# A minibinder against a deltaproteobacterial carrier domain

The target was a carrier domain-containing protein from unclassified Deltaproteobacteria.

Target sequence: MERVEGLELIKETVVDCLDVDPDEVQPESRLIDDLGADSLDFIDIIFNLEKAFEVRLREGDLDFLSRLDLSNPEVAQGGYLTETAMKDLSPWLPELKNATAPVGVGKAFSMITIETLWLVVEEALKLAEA

Starting binder: SYQERLRSLLERMYKAGPEERKVLKKRYIAVLKEIQEGRLTEEQYEELAERRFRRFRNKMRRLEQQ

Predicted structure:
Amino acid sequence: MERVEGLELIKETVVDCLDVDPDEVQPESRLIDDLGADSLDFIDIIFNLEKAFEVRLREGDLDFLSRLDLSNPEVAQGGYLTETAMKDLSPWLPELKNATAPVGVGKAFSMITIETLWLVVEEALKLAEA
Amino acid sequence: SYQERLRSLLERMYKAGPEERKVLKKRYIAVLKEIQEGRLTEEQYEELAERRFRRFRNKMRRLEQQ
Repeated sequence: MERVEGLELIKETVVDCLDVDPDEVQPESRLIDDLGADSLDFIDIIFNLEKAFEVRLREGDLDFLSRLDLSNPEVAQGGYLTETAMKDLSPWLPELKNATAPVGVGKAFSMITIETLWLVVEEALKLAEA
Repeated sequence: SYQERLRSLLERMYKAGPEERKVLKKRYIAVLKEIQEGRLTEEQYEELAERRFRRFRNKMRRLEQQ
């Protein structure tokens, strides 16, 4: 599936889940800060993407929901991402690559963009073909 | 598709009276549970269904104001 086609399907899903103006949905749009999602909305979006693309986004290195689980001490301690979590999330969160200090979990959620969703889905589609 | 099933239920809920809407909401939650494989709490399913319907209703009101 090509990037343009994938982004359109992600846009449709996000618009349906959040009831946002389609014009607000751009690759750089942040789900929380720009589109008004909360953590339940994010979970809703992820599951709808799994059905729309016919993939699982929770297998192996693609377990993105697990990587954002605040209750998992491998992900967060004291309200901040662990060094392991920061390393594992940086391919999906461009702002995280440039972080020079510990990143709070709430800040990490704010870094999630439409592009993040495409990168996760794209990787899942590649693994499904293997 | 799940999206079509969810959309159809929201449309029916919008047109329904209070008693029928309660039944349709239970069906909507059943579809959510199929999608999410029962991974949420009952409270989260209720909140999600109410949220999706409220957003749908607001969208329809905006369209009718034209």

The starting design, a helical minibinder of 66 residues, had no reliable modelled position on the target. All structures and binding effects here are computed estimates that experiments would have to confirm. Each candidate was compared with the parent, meaning the best design up to that point.

## Helix 3 and the end of helix 2

The first candidate changed binder Glu47 to Asp in helix 3, where the unplaced parent offered no contacts to go by. The mutation was expected to lower affinity for the target. This candidate could not be placed reliably either, so no contact explained the drop, and Glu47 stayed.

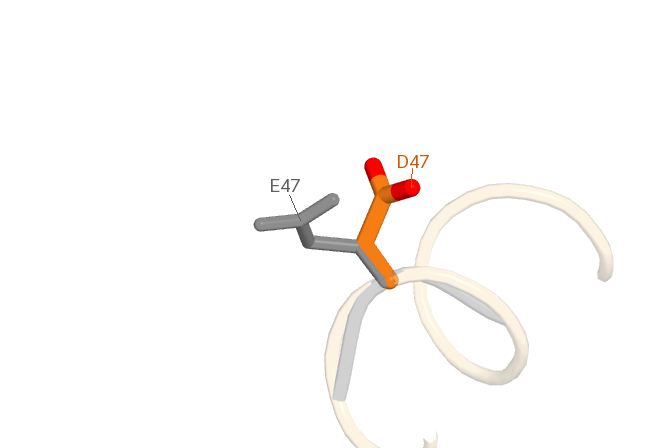
Binder Glu47 to Asp, with the old side chain gray and the new one orange; target residues, blue in these close-ups, were too distant to draw. In every panel, a dashed line is a polar contact in that particular model; only those that persist from model to model count as bonds in the text.

The next candidate paired binder Gln36 to His, in helix 2, with Leu40 to Glu in the following loop; neither old residue had defined contacts. It was predicted to associate far more readily and became the parent. His36 lay against target Ile43, Asp44 and Phe47 and hydrogen-bonded to Asp44, while Glu40 only grazed Ile43 and Phe47. A ring that can also donate a hydrogen bond plausibly suited this partly hydrophobic, partly acidic patch, though the two mutations were never separated.

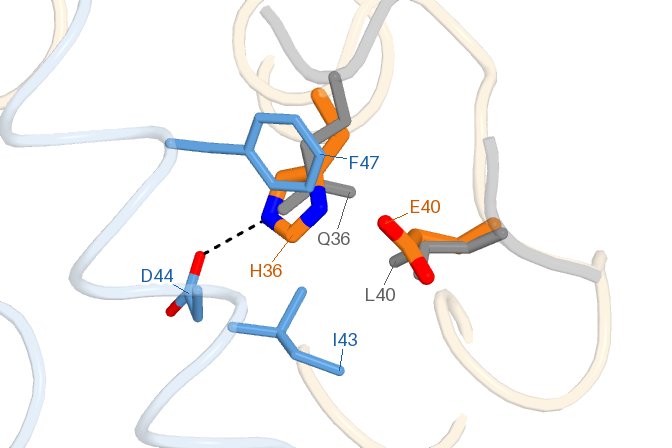
Binder Gln36 to His and Leu40 to Glu, beside target Ile43, Asp44 and Phe47.

Binder Leu48 to Ile altered a helix 3 residue that rested on target Leu40 and Asp44. It severely impaired modelled binding, and no dependable pose remained. Isoleucine branches closer to the backbone, which may have spoiled the fit or the helix.

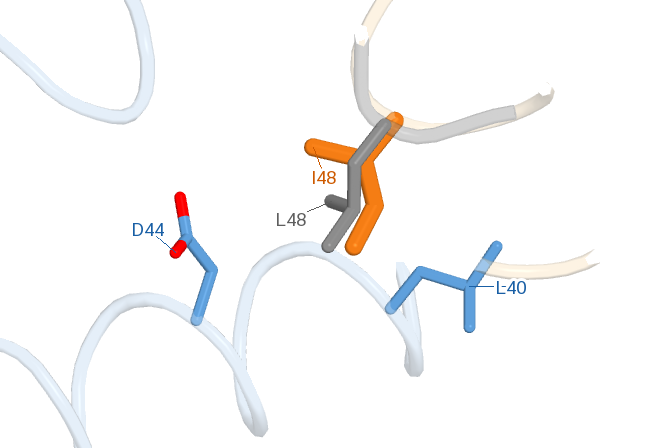
Binder Leu48 to Ile, with target Leu40 and Asp44.

Binder Ile35 to Pro replaced a helix 2 side chain packed against target Phe47 and Asn48. The predicted effect was much weaker binding, with the placement left uncertain. Proline probably disturbed the helix as well as removing hydrophobic contact.

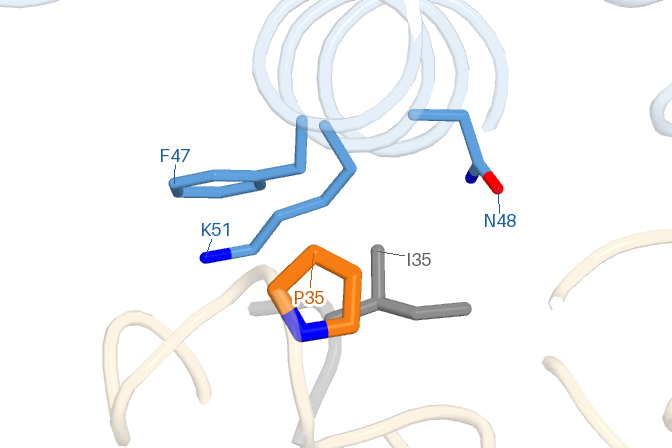
Binder Ile35 to Pro, overlaid on the parent's pose near target Phe47, Asn48 and Lys51.

## Helix 1

Binder Arg7 to Lys changed a residue that formed a salt bridge with target Asp16. The mutation was expected to raise affinity and was carried forward. Lys7 kept no steady contact with the target, so the contacts did not explain the gain.

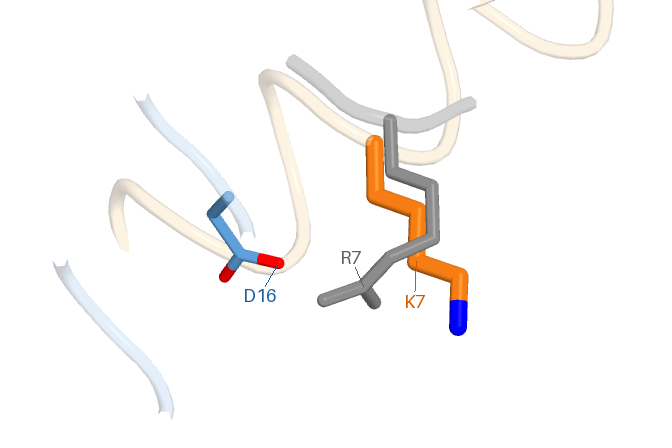
Binder Arg7 to Lys, shown with target Asp16.

Binder Gln3 to Asp affected a residue that just brushed target Thr13 and Asp16. The candidate was predicted to associate far less readily than the parent, and it lacked a reliable pose. A new negative charge near target Asp16 may have been repelled.

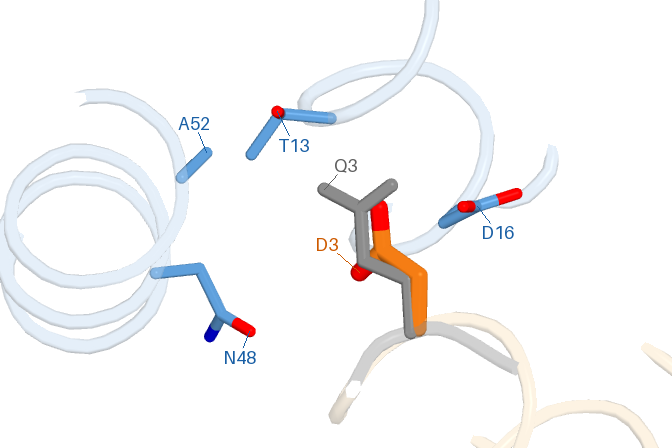
Binder Gln3 to Asp, overlaid on the parent's pose with target Thr13, Asp16, Asn48 and Ala52.

## Binder positions 35, 51 and 52

Binder Arg51 to Met replaced a helix 3 residue that formed salt bridges with target Asp38 and Asp41 and lay against the latter. It greatly impaired computed binding, and the model no longer settled on a position. Methionine is long but uncharged, which suggested that the charge mattered.

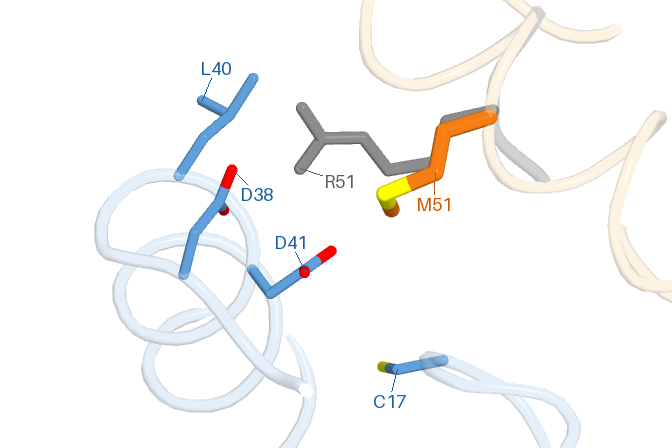
Binder Arg51 to Met, overlaid on the parent's pose near target Asp38, Leu40 and Asp41.

Binder Arg51 to His put a ring in place of the same salt-bridging side chain. The predicted effect was much weaker binding, again without a trustworthy pose. Histidine is shorter and mostly neutral, so it probably could not pair well with the aspartates.

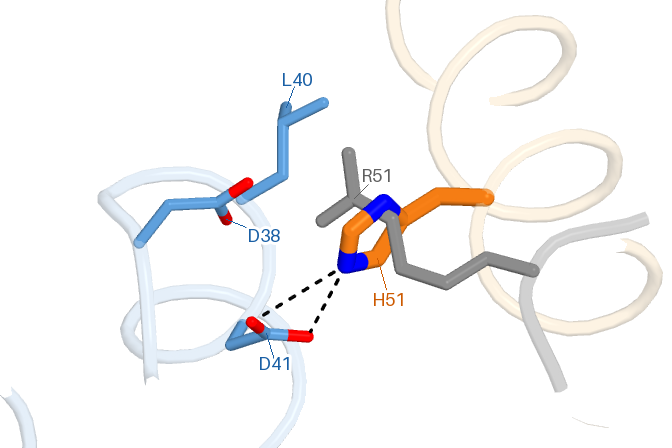
Binder Arg51 to His, with target Asp38, Leu40 and Asp41.

Binder Ile35 to Gln returned to the residue resting on target Phe47 and Asn48. The mutation was expected to lower affinity sharply, and the binder's placement became uncertain. Glutamine sits comfortably in helices, so the likelier cause was a polar amide against the phenyl ring.

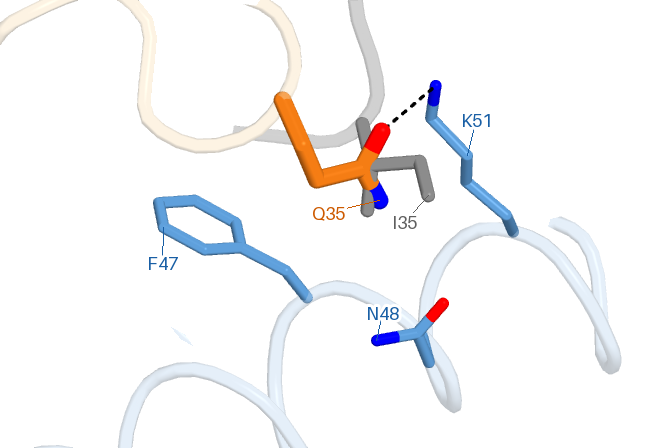
Binder Ile35 to Gln, near target Phe47, Asn48 and Lys51.

Another candidate combined binder Ile35 to Arg with Arg51 to Leu, altering both the Phe47 contact and the aspartate contacts. It was predicted to associate far less readily than the parent. Arg35 hydrogen-bonded to target Asn48 and lay on Lys51, while binder Leu51 merely packed against target Asp38. Elsewhere, binder Tyr2 moved from target Lys51 to Asp44 and Asn48, binder Arg39 paired with target Glu50, and binder Glu37 lost its salt bridge to target Arg56. The new contacts apparently did not make up for the old, and either mutation could have been responsible.

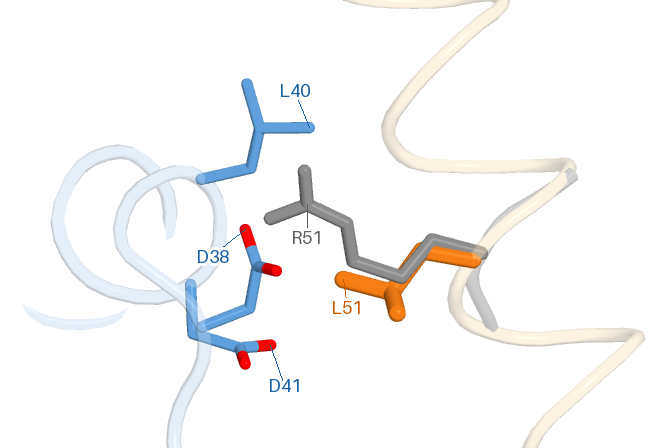
Binder Arg51 to Leu from the double mutant, with the parent overlaid on the new pose near target Asp38, Leu40 and Asp41.

Binder Arg52 to Lys changed a helix 3 residue that hydrogen-bonded to the backbone of target Asp16, packed against Cys17 and formed a salt bridge with Asp44. It hardly moved modelled binding, so Arg52 stayed. Lys52 kept the salt bridge and bonded to the Cys17 backbone instead, suggesting that either basic residue could serve.

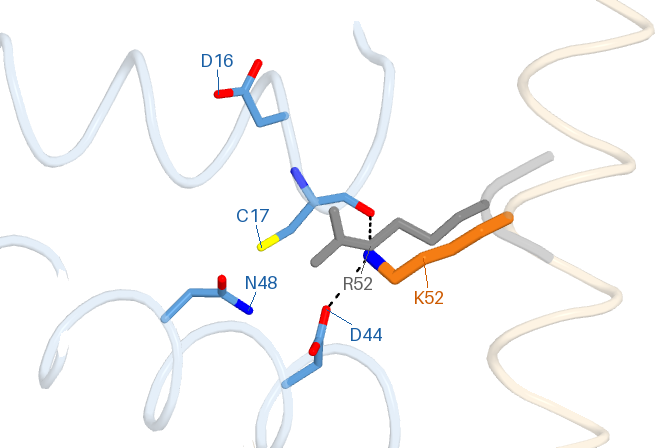
Binder Arg52 to Lys, among target Asp16, Cys17, Asp44 and Asn48.

Binder Ile35 to Val shortened the side chain lying on target Phe47 and Asn48. Predicted binding was neither clearly stronger nor weaker, and the parent was retained. Val35 touched the same residues, so a slightly smaller branched hydrophobe seemed sufficient.

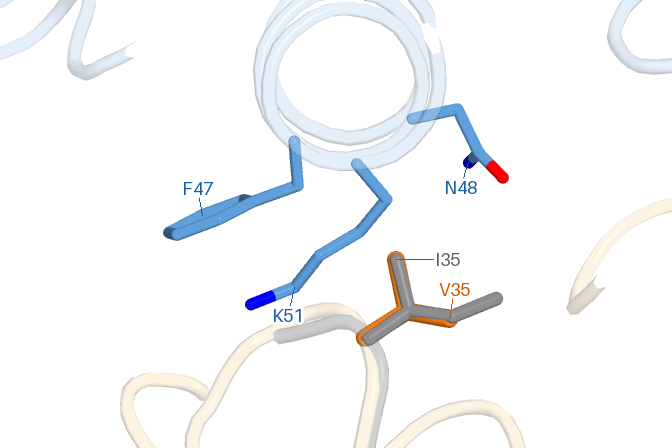
Binder Ile35 to Val, with target Phe47, Asn48 and Lys51.

## The amino terminus and helix 3

Binder Gln3 to Pro revisited the light contact with target Thr13 and Asp16. The mutation was expected to raise affinity, and this candidate became the parent. Pro3 only skimmed Asp16, so the contacts offered little explanation. Proline often suits the first turn of a helix and may have steadied this one without adding charge.

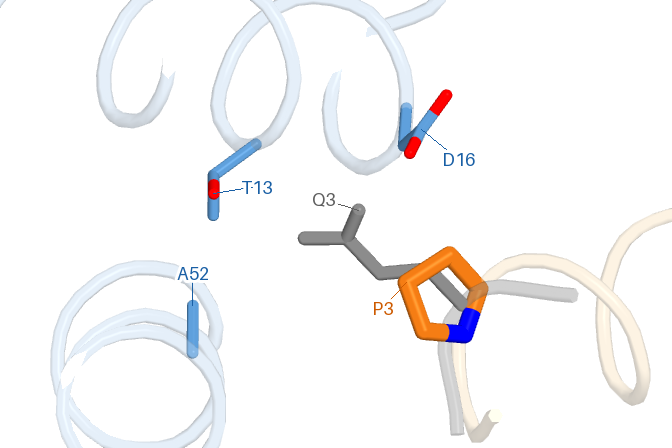
Binder Gln3 to Pro, near target Thr13, Asp16 and Ala52.

Binder Arg51 to Lys exchanged the residue bridging target Asp38 and Asp41. The candidate was predicted to associate about as readily as the parent, which kept its place. Lys51 preserved both salt bridges and lay against Asp41. Set beside methionine and histidine, this pointed to a long, positively charged side chain as the requirement.

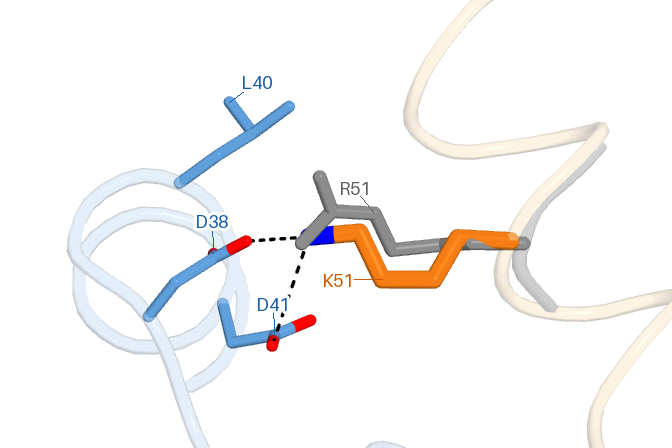
Binder Arg51 to Lys, beside target Asp38, Leu40 and Asp41.

Binder Pro3 to Tyr came with Gln44 to Met; Pro3 had grazed target Asp16, and Gln44, in helix 3, had rested on target Leu40. Together they severely impaired computed binding and left no dependable pose. Added bulk at position 3 or a changed fit against target Leu40 could have been the cause.

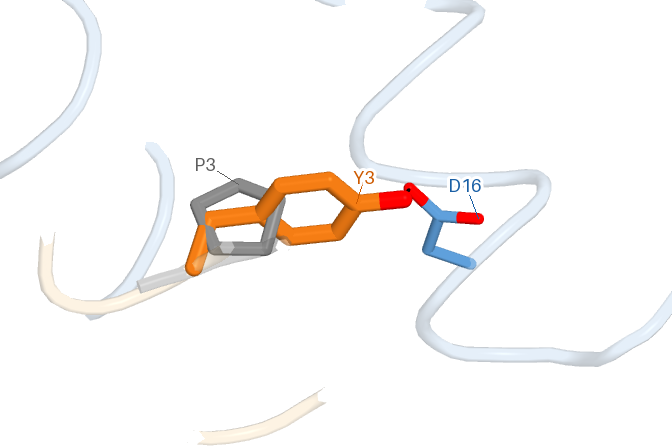
Binder Pro3 to Tyr from the double mutant, with target Asp16.

Binder Tyr2 to Glu was paired with Arg52 to Leu. Tyr2 had packed against target Lys51, while Arg52 had touched target Cys17 and formed a salt bridge with Asp44. The predicted effect was much weaker binding, with no reliable placement. Losing the salt bridge was a plausible cause, but so was losing the tyrosine ring.

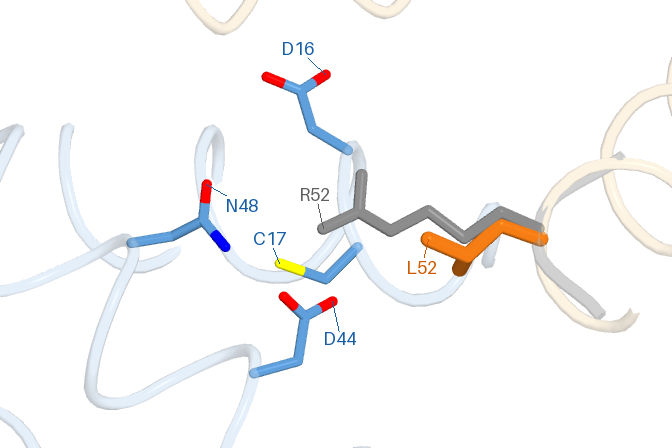
Binder Arg52 to Leu from the pair with Tyr2 to Glu, overlaid on the parent's pose near target Asp16, Cys17, Asp44 and Asn48.

Binder Glu47 to Tyr, at a residue resting on target Leu40, was also combined with Arg52 to Leu, at the contact with target Cys17 and Asp44. The pair was expected to lower affinity sharply, and the pose was again unresolved. Both candidates carrying Leu52 fared badly, which implicated the lost charge, although that mutation was never tested alone.

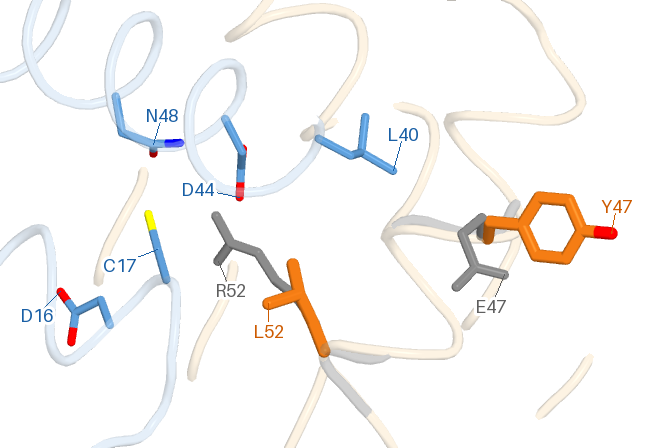
Binder Arg52 to Leu and Glu47 to Tyr, overlaid on the parent's pose with target Asp16, Cys17, Leu40, Asp44 and Asn48.

## The resulting interface

The best design carried Gln3 to Pro, Arg7 to Lys, Gln36 to His and Leu40 to Glu. It was predicted to bind far better than the starting design, and its interface was modelled with confidence.

Final binder: SYPERLKSLLERMYKAGPEERKVLKKRYIAVLKEIHEGRETEEQYEELAERRFRRFRNKMRRLEQQ

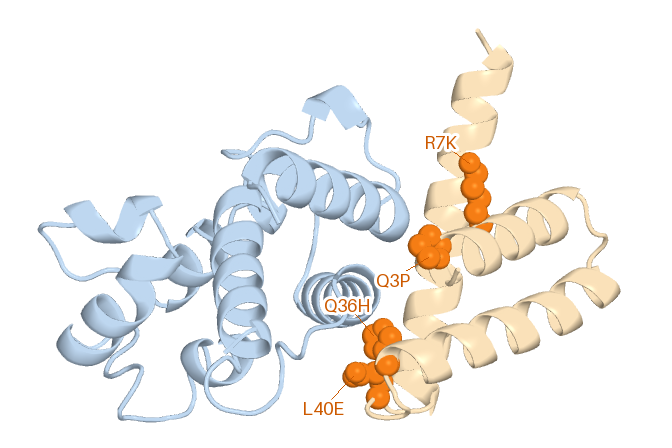
The final complex, with the target pale blue, the binder pale orange and the side chains that differ from the start as orange spheres.

The predictions favored long, basic side chains on binder helix 3, facing the target's aspartates. Arg or Lys served at position 51, against target Asp38 and Asp41, and at position 52, against target Asp44. Binder Arg55 and Lys59, never varied, extended the pattern to target Asp41 and Asp19. In the loop, binder Glu37, also untested, paired with target Lys51, Arg56 and Arg58.

The target's hydrophobic spots called for well-fitting partners: Ile or Val at binder position 35 against target Phe47, and Leu rather than Ile at position 48 against target Leu40. Binder His36, introduced together with Glu40, covered target Ile43, Asp44 and Phe47. In helix 1, Pro3 and Lys7 were favored despite making little contact.

The models argued against a neutral residue at binder position 51 and probably at 52, against Pro or Gln at 35, and against Asp at 3, close to target Asp16.